# Design review: a helical minibinder against a Nostocales toxin

The target is annotated as a cytotoxic translational repressor of a toxin-antitoxin stability system, from the cyanobacterial order Nostocales, and the sequence used may be one domain of it. Toxins of this kind hold back bacterial growth by interfering with translation. Both the structures and the binding outcomes described here were computed from modelled interfaces; nothing was measured.

Target sequence: MSYQVQVLSTAVQQIERLNSQVQQQVMKKLEDLASNPIPEGARNLAVGENLYLVVINEYRIVYHIQEQDLLITVTKVAHSQDY

Starting binder, 94 residues: LKQLKEDLENLIDLLRNGFYDNPSESASNFARKGAERALRYLKRLIKEAKDEKVKKELKEIYEEYKKKFEKLLKKLERDTEAYKRSGGKAIFNN

Co-folded model of the target and the binder:
């Protein structure tokens, strides 16, 4: 079962500021989330509901899962040091 | 406690920007419920904290983010009202 992944405009801008190699890694990770929304290593943010964080290299992807709608919303992509 | 504040900032980002659609009552309700849940979670952490120094820090975080949530919710409410008055033609850039 596959999730639809939408990326908020602010997160799109964050991705666009990355070099092309990192952009490809992020896009690949987002494709993987569509098939496996809570991969090993994903952290649930207890302050929220269905809000998760995954790490790729030195970057963090923050996203929300709406299981009823099969929708993942990516809210932030940021370098771990800026985080 | 640093992680907690970072998680709260990520939640605020979701609540502020979680919908690409125009402002709506549904978006405001989602944000309100999310903020209420987060504040309830913080109150529980304060109640369960055993260290008085930690408890004080949690209370400070609670007050800081209660104000941030109130500001966010007021902005979303104002944007929804402006959109309704414009007949759905207002553009929001924040």

The site combined a strand surface, including the target's Leu51, Leu53, Arg60, Val62, His64, Thr75 and Lys76, with a loop running from Arg43 to Glu49. Ser9 and Thr10, on a helix, and Leu8 and Tyr83, in loops, lay at its edges. It therefore offered greasy patches and several positive charges.

The binder met it mainly with helix 1. Its Leu8, Leu11 and Leu14 covered Val47, Leu51 and neighbouring residues, while Asp7 paired with the target's Arg43. Helix 2 added Phe30, Arg37 and Tyr41. This starting binder was the first incumbent.

## 1. p.Arg37Gly

Arg37, on helix 2, hydrogen-bonded to the backbone of the target's Ala46, Val47 and Gly48 and lay against Glu49. Replacing it with glycine was predicted to impair binding, so the incumbent stayed. Gly37 made no lasting contact with the target. The likely reason is that glycine has no side chain with which to replace those hydrogen bonds.

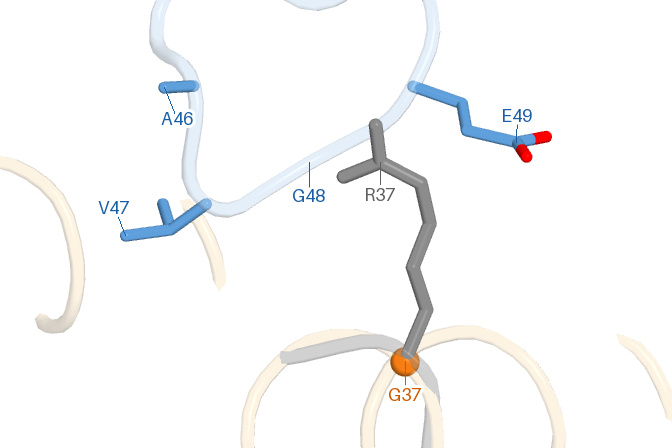
Close-up of p.Arg37Gly, with the old side chain in gray, the new one in orange and the target's Ala46, Val47, Gly48 and Glu49 in blue. Dashes in these pictures mark polar contacts in a single prediction; the text goes by what most predictions agree on, which may be fewer bonds.

## 2. p.Ala38Gln

Next to Arg37, the small Ala38 only grazed the target's Val47. This replacement put a longer, polar side chain there. It was predicted to be severely damaging, and the incumbent was kept. The model gave no trustworthy placement for the new complex, so its contacts cannot be read. One plausible inference is that there was little room for a bigger residue.

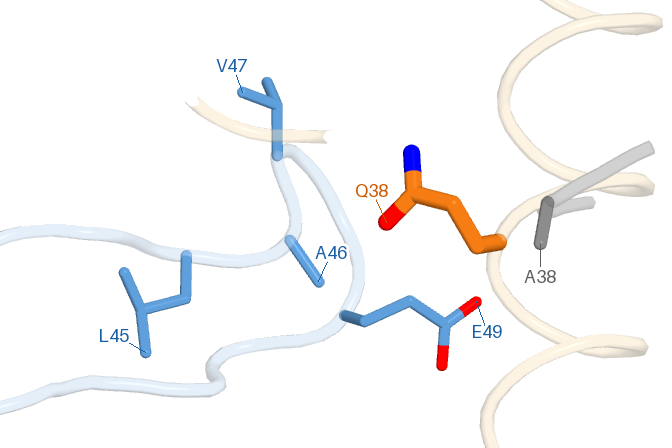
Close-up of p.Ala38Gln beside the target's Leu45, Ala46, Val47 and Glu49.

## 3. p.Tyr20Phe + p.Phe30Leu

Tyr20, late in helix 1, had no lasting target contact, whereas Phe30 on helix 2 lay against the target's His64. The pair was predicted to be tolerated, with binding about level, and was not carried forward. Neither new residue held a target contact. Leu14 lost Leu51, but Asn17 gained Thr10 and Asp21 gained Leu8, which may have offset the losses.

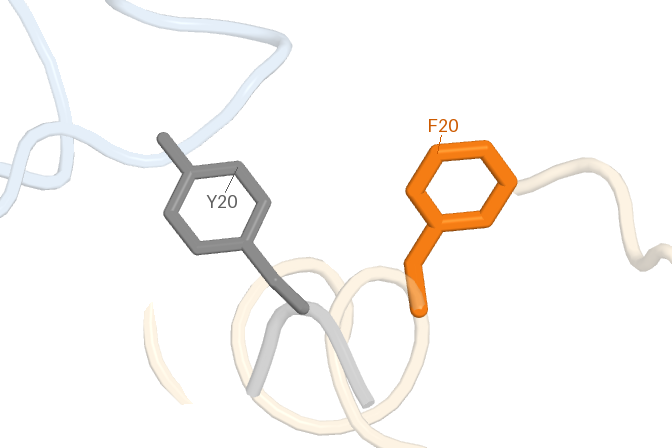
Close-up of p.Tyr20Phe, with the old binder laid onto the new pose and no target residue near enough to draw.

## 4. p.Asn10Asp

Asn10 sat mid-interface on helix 1, against the target's Leu45, Val62 and Tyr83, with a hydrogen bond to Tyr83. The replacement swapped its neutral amide for an acid of similar size. This design came out ahead in the prediction and became the incumbent. Asp10 kept all the old contacts and added salt bridges to the target's Arg60 and Lys76. A negative charge facing two positive ones is the probable source of the gain. Asp7 also reached Arg60, although it lost Val47.

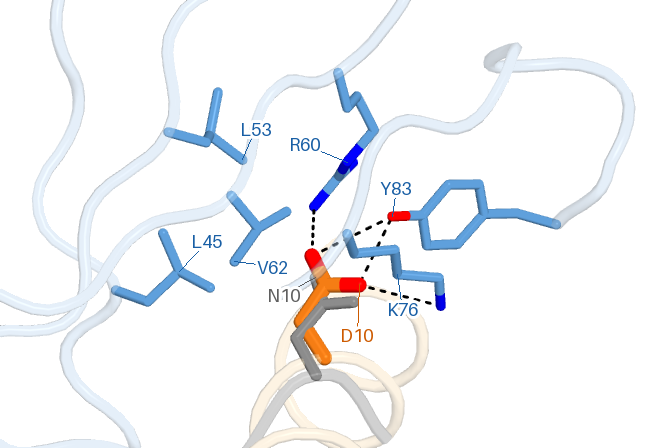
Close-up of p.Asn10Asp with the target's Leu45, Leu53, Arg60, Val62, Lys76 and Tyr83.

## 5. p.Asp7Leu + p.Phe19Leu

In the new incumbent, Asp7 bridged the target's Arg43 and Arg60 and touched Leu45, while Phe19 lay against His64 and Thr73. Both became leucine. The design was a far poorer predicted binder and was dropped. With no reliable modelled placement, there were no new contacts to compare. Losing the charge opposite two arginines may have contributed, but the test could not separate the two replacements.

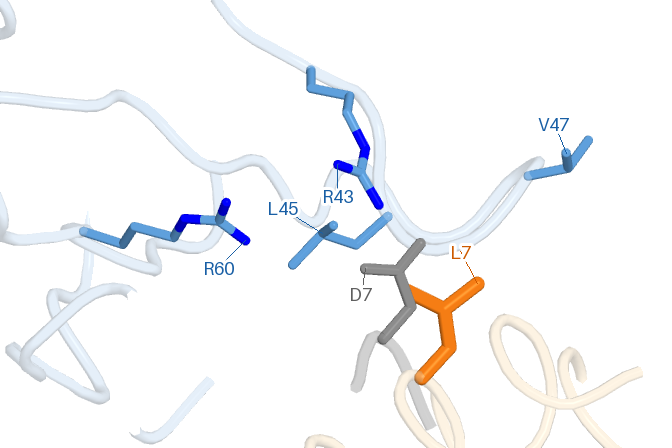
Close-up of p.Asp7Leu near the target's Arg43, Leu45, Val47 and Arg60.

## 6. p.Phe19Tyr

Here Phe19, which touched the target's His64 and Thr73, was changed alone, gaining a hydroxyl while staying aromatic. Predicted binding was essentially unchanged, and the incumbent held its place. Tyr19 kept both contacts, added Gln66 and formed a hydrogen bond to His64. Elsewhere, Arg37 lost its salt bridge with Glu49. Keeping the aromatic ring probably explains the tolerance.

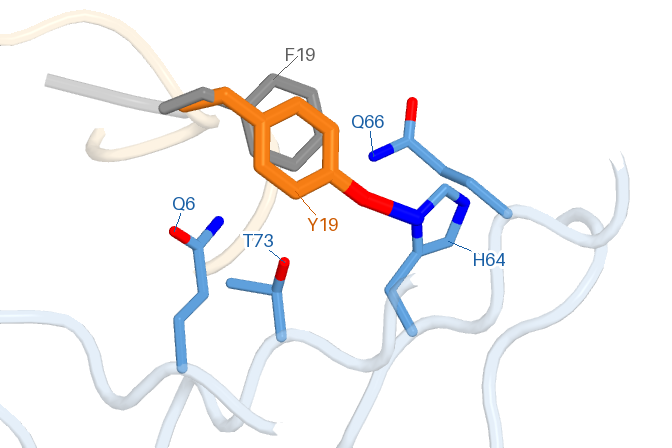
Close-up of p.Phe19Tyr with the target's Gln6, His64, Gln66 and Thr73.

## 7. p.Asp7Ser + p.Arg37Lys

Asp7 again offered its charge to the target's Arg43 and Arg60, and Arg37 paired with Glu49. The design made the first residue neutral and kept the second positive. It was predicted to bind more weakly, leaving the incumbent in place. Ser7 touched only Leu45 and Val47, while Lys37 retained the Glu49 salt bridge. Asp10 also lost its bridge to Arg60. The loss of negative charge near the arginines is a reasonable suspect, though the pair was tested together.

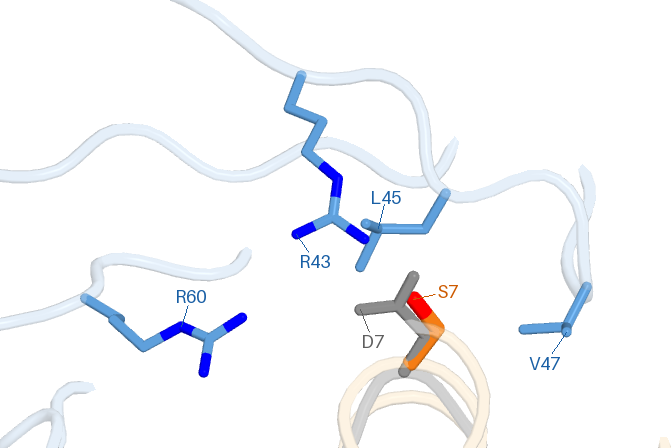
Close-up of p.Asp7Ser with the target's Arg43, Leu45, Val47 and Arg60.

## 8. p.Asp7Leu + p.Arg37Lys

The same two positions were changed again, now with leucine in place of the Asp7 that bridged Arg43 and Arg60. Lysine once more replaced Arg37, the partner of the target's Glu49. The prediction put this design far behind, and it was not adopted. No dependable placement emerged, so the contacts do not show what failed. A greasy side chain facing two arginines would be a poor charge match.

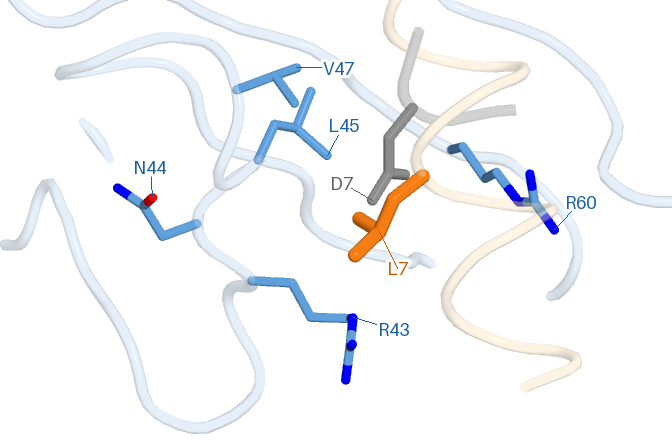
Close-up of p.Asp7Leu near the target's Arg43, Asn44, Leu45, Val47 and Arg60.

## 9. p.Gln3Glu + p.Asp10Phe

Gln3, near the start of helix 1, hydrogen-bonded to the target's Arg43. Asp10 held Arg60, Lys76 and Tyr83. Together, the replacements were predicted to be damaging, and the incumbent remained. Glu3 formed a salt bridge with Arg43, while Phe10 rested against Leu45, Leu53, Val62, Lys76 and Tyr83. The broader greasy contact came at the cost of both Asp10 salt bridges, which may have outweighed it.

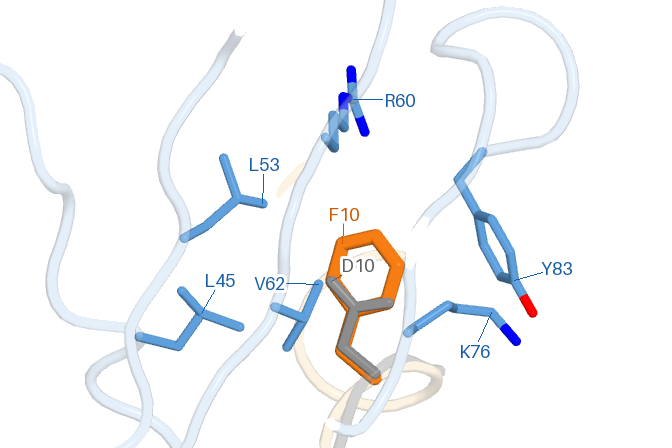
Close-up of p.Asp10Phe with the target's Leu45, Leu53, Arg60, Val62, Lys76 and Tyr83.

## 10. p.Phe19Arg + p.Ala38Val

Phe19 touched the target's His64 and Thr73, and Ala38 came only marginally near Val47. One replacement introduced a positive charge, the other a slightly larger greasy residue. As a pair they made a poorer predicted binder, and neither was kept. Arg19 lay against His64 and Gln66, and Val38 made firmer contact with Val47. Losing the aromatic ring could have mattered, but the contacts do not settle which replacement was responsible.

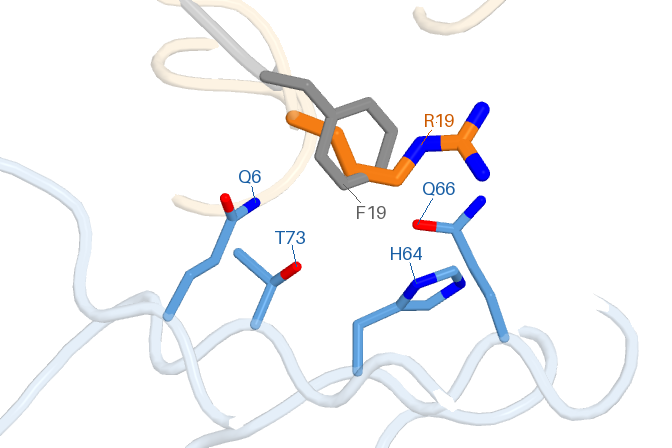
Close-up of p.Phe19Arg with the target's Gln6, His64, Gln66 and Thr73.

## 11. p.Arg37Lys

This design changed only Arg37, which bridged the target's Glu49 in the incumbent. The prediction showed no meaningful difference, and arginine was retained. Lys37 hydrogen-bonded to the backbone of Ala46 and Gly48 and stayed close to Glu49. Its positive charge probably let it stand in for arginine. Because this replacement was neutral alone, the earlier losses in its two pairings with Asp7 changes point towards position 7.

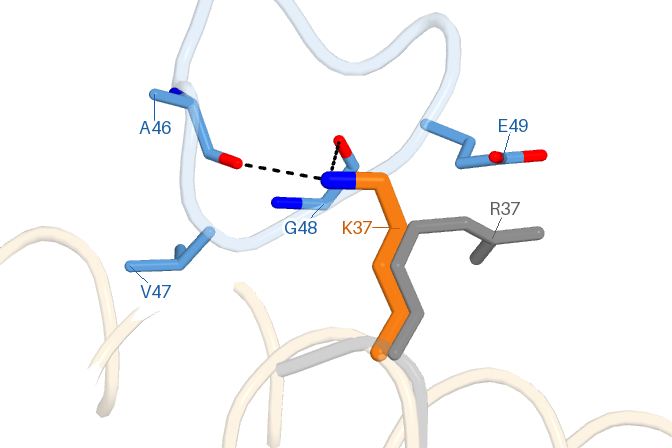
Close-up of p.Arg37Lys with the target's Ala46, Val47, Gly48 and Glu49.

## 12. p.Gln3Glu + p.Gly18Lys

Gln3 hydrogen-bonded to the target's Arg43, while Gly18, further along helix 1, came only faintly near Leu8. The replacements added one negative and one positive side chain. The pair was predicted to improve binding greatly, and both were carried forward in a new incumbent. Glu3 formed a salt bridge with Arg43, and Lys18 hydrogen-bonded to His64. Asn17 also gained Thr10 and the backbone of Thr75. These added polar contacts fit the gain, but its split between the two replacements is unknown.

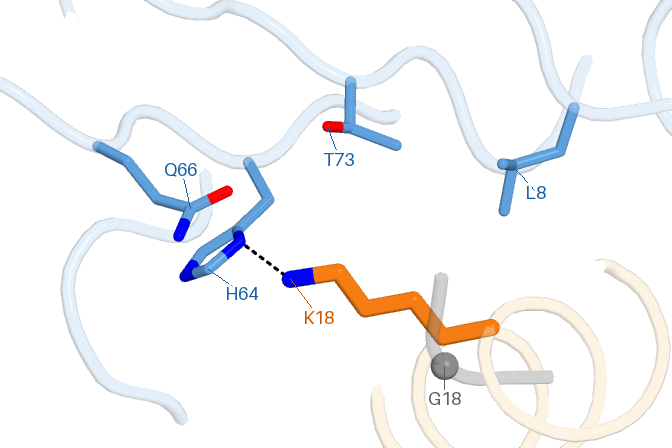
Close-up of p.Gly18Lys with the target's Leu8, His64, Gln66 and Thr73.

## 13. p.Arg37Lys

The lysine replacement was repeated in the new incumbent, where Arg37 hydrogen-bonded to the backbone of the target's Ala46, Val47 and Gly48. It was again predicted to be tolerated, without advantage, and was not adopted. Lys37 kept the Ala46 and Gly48 bonds and the contact with Glu49. Asp21 lost a hydrogen bond to the backbone of Ser9. Similar charge and reach again offer the simplest explanation.

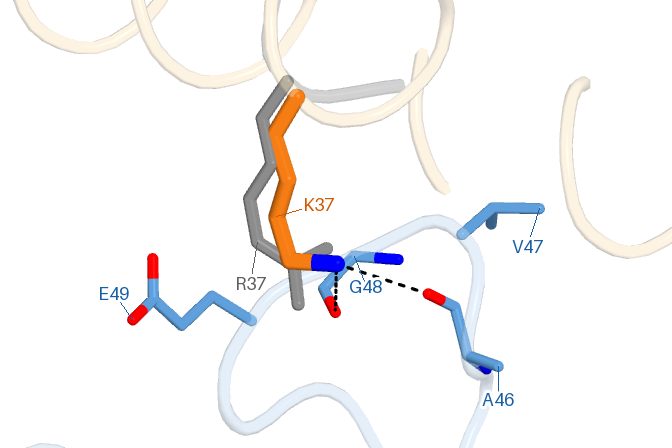
Close-up of p.Arg37Lys in the later incumbent, with the target's Ala46, Val47, Gly48 and Glu49.

## 14. p.Asn29Gln

Asn29, on helix 2, had no lasting contact with the target. Glutamine kept the same amide on a longer side chain. Predicted binding stayed about level, and the incumbent was unchanged. Gln29 made no lasting contact either, which fits a position outside the working interface.

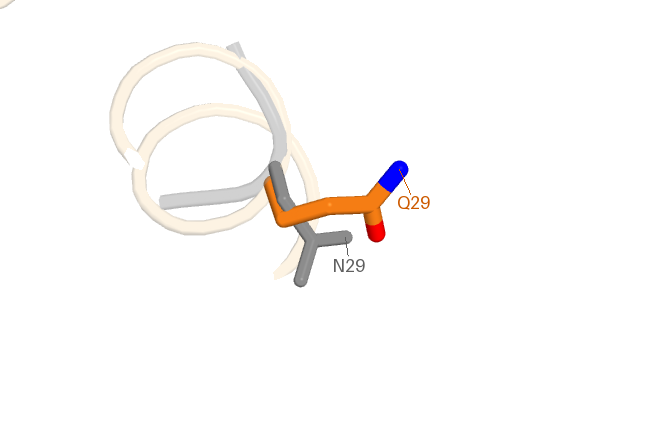
Close-up of p.Asn29Gln, with no target residue near enough to draw.

## 15. p.Leu8Phe + p.Ala38Lys

Leu8 covered the target's Val47 from helix 1, and Ala38 approached the same residue from helix 2. Both were enlarged. The design was predicted to bind much more weakly and was rejected. Phe8 held no lasting contact, although Lys38 hydrogen-bonded to the backbone of Leu45. Asp7 and Leu11 lost Val47, and Asp10 lost Leu45. The added bulk may have disturbed this packing, but the two replacements cannot be judged separately.

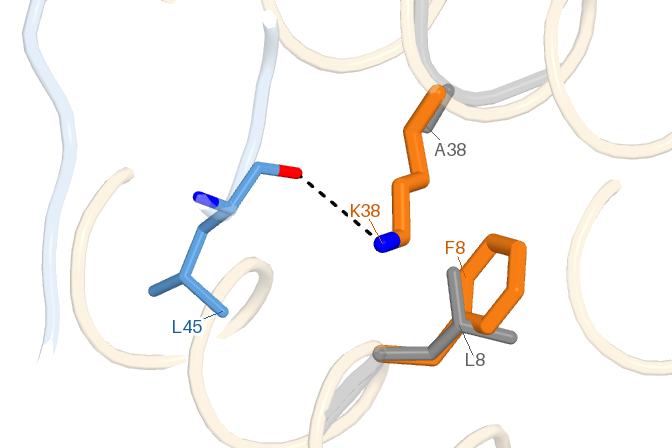
Close-up of p.Ala38Lys and p.Leu8Phe, with the old binder laid onto the new pose and the target's Leu45 shown.

## 16. p.Arg37Asn

Arg37 still held the backbone of the target's Ala46, Val47 and Gly48. Asparagine is shorter and uncharged, but polar. The design finished level with the incumbent in the prediction, and arginine stayed. Asn37 exchanged the backbone bonds for one hydrogen bond to Glu49. Retaining a polar contact may be enough here.

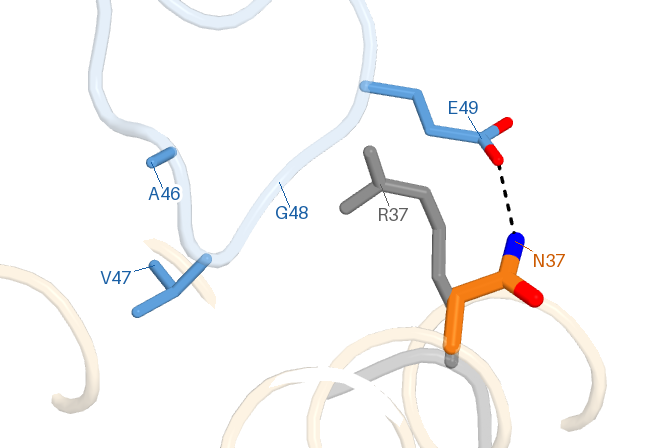
Close-up of p.Arg37Asn with the target's Ala46, Val47, Gly48 and Glu49.

## 17. p.Glu6Tyr

Glu6, on helix 1, bridged the target's Arg60 and lay against Tyr83. Tyrosine removed its charge and added an aromatic ring. This was predicted to be neutral, so the incumbent stood. Tyr6 kept the Tyr83 contact but lost the salt bridge, and Lys18 gained Thr73. Aromatic contact may have compensated for the missing charge.

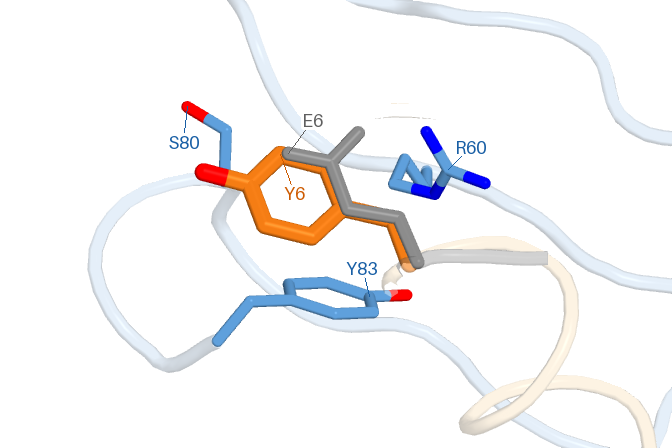
Close-up of p.Glu6Tyr with the target's Arg60, Ser80 and Tyr83.

## The final design

The best design overall carried p.Gln3Glu + p.Asn10Asp + p.Gly18Lys and was predicted to bind far more tightly than the starting binder.

Final binder: LKELKEDLEDLIDLLRNKFYDNPSESASNFARKGAERALRYLKRLIKEAKDEKVKKELKEIYEEYKKKFEKLLKKLERDTEAYKRSGGKAIFNN

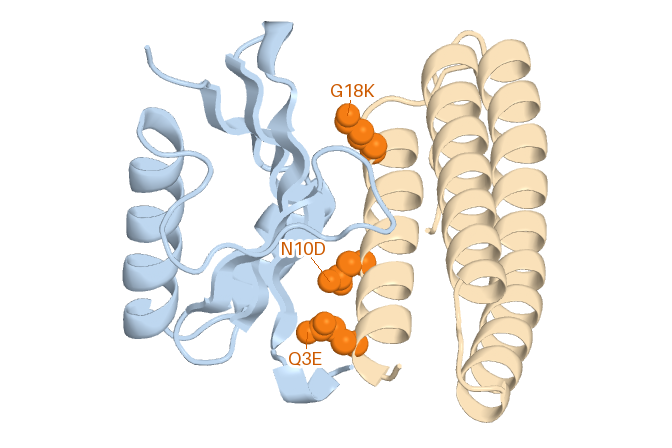
The whole final complex, with the target in pale blue, the binder in pale orange and the side chains that differ from the start as orange spheres.

## What this target wants from a binder

The predictions favor an acidic face on helix 1, set against the target's Arg43, Arg60 and Lys76. Asp10 has the clearest support, since it helped when introduced alone. Asp7 also looks worth keeping: serine and leucine there appeared only in losing pairs, but lysine at position 37, the partner in two of them, was neutral alone. Glu3 and Lys18 are favored as a pair; their separate contributions remain unknown. Position 6 accepted either an acid or tyrosine.

Leu8, Leu11 and Leu14 supply the greasy contact with Val47 and Leu51. Only Leu8 was changed, and only alongside position 38, so its own importance is unproven. At position 19 an aromatic side chain is the safer choice, as tyrosine was tolerated while leucine and arginine occurred only in losing pairs.

On helix 2, position 37 suits a polar side chain that can reach the loop from Ala46 to Glu49. Arginine, lysine and asparagine were predicted to be comparable, whereas glycine, tried in the starting binder, was worse. Position 38 should stay small: glutamine alone was strongly unfavorable, and valine and lysine featured in losing pairs. Above all, the predictions advise against giving up negative charge near the target's arginines merely to gain greasy contact.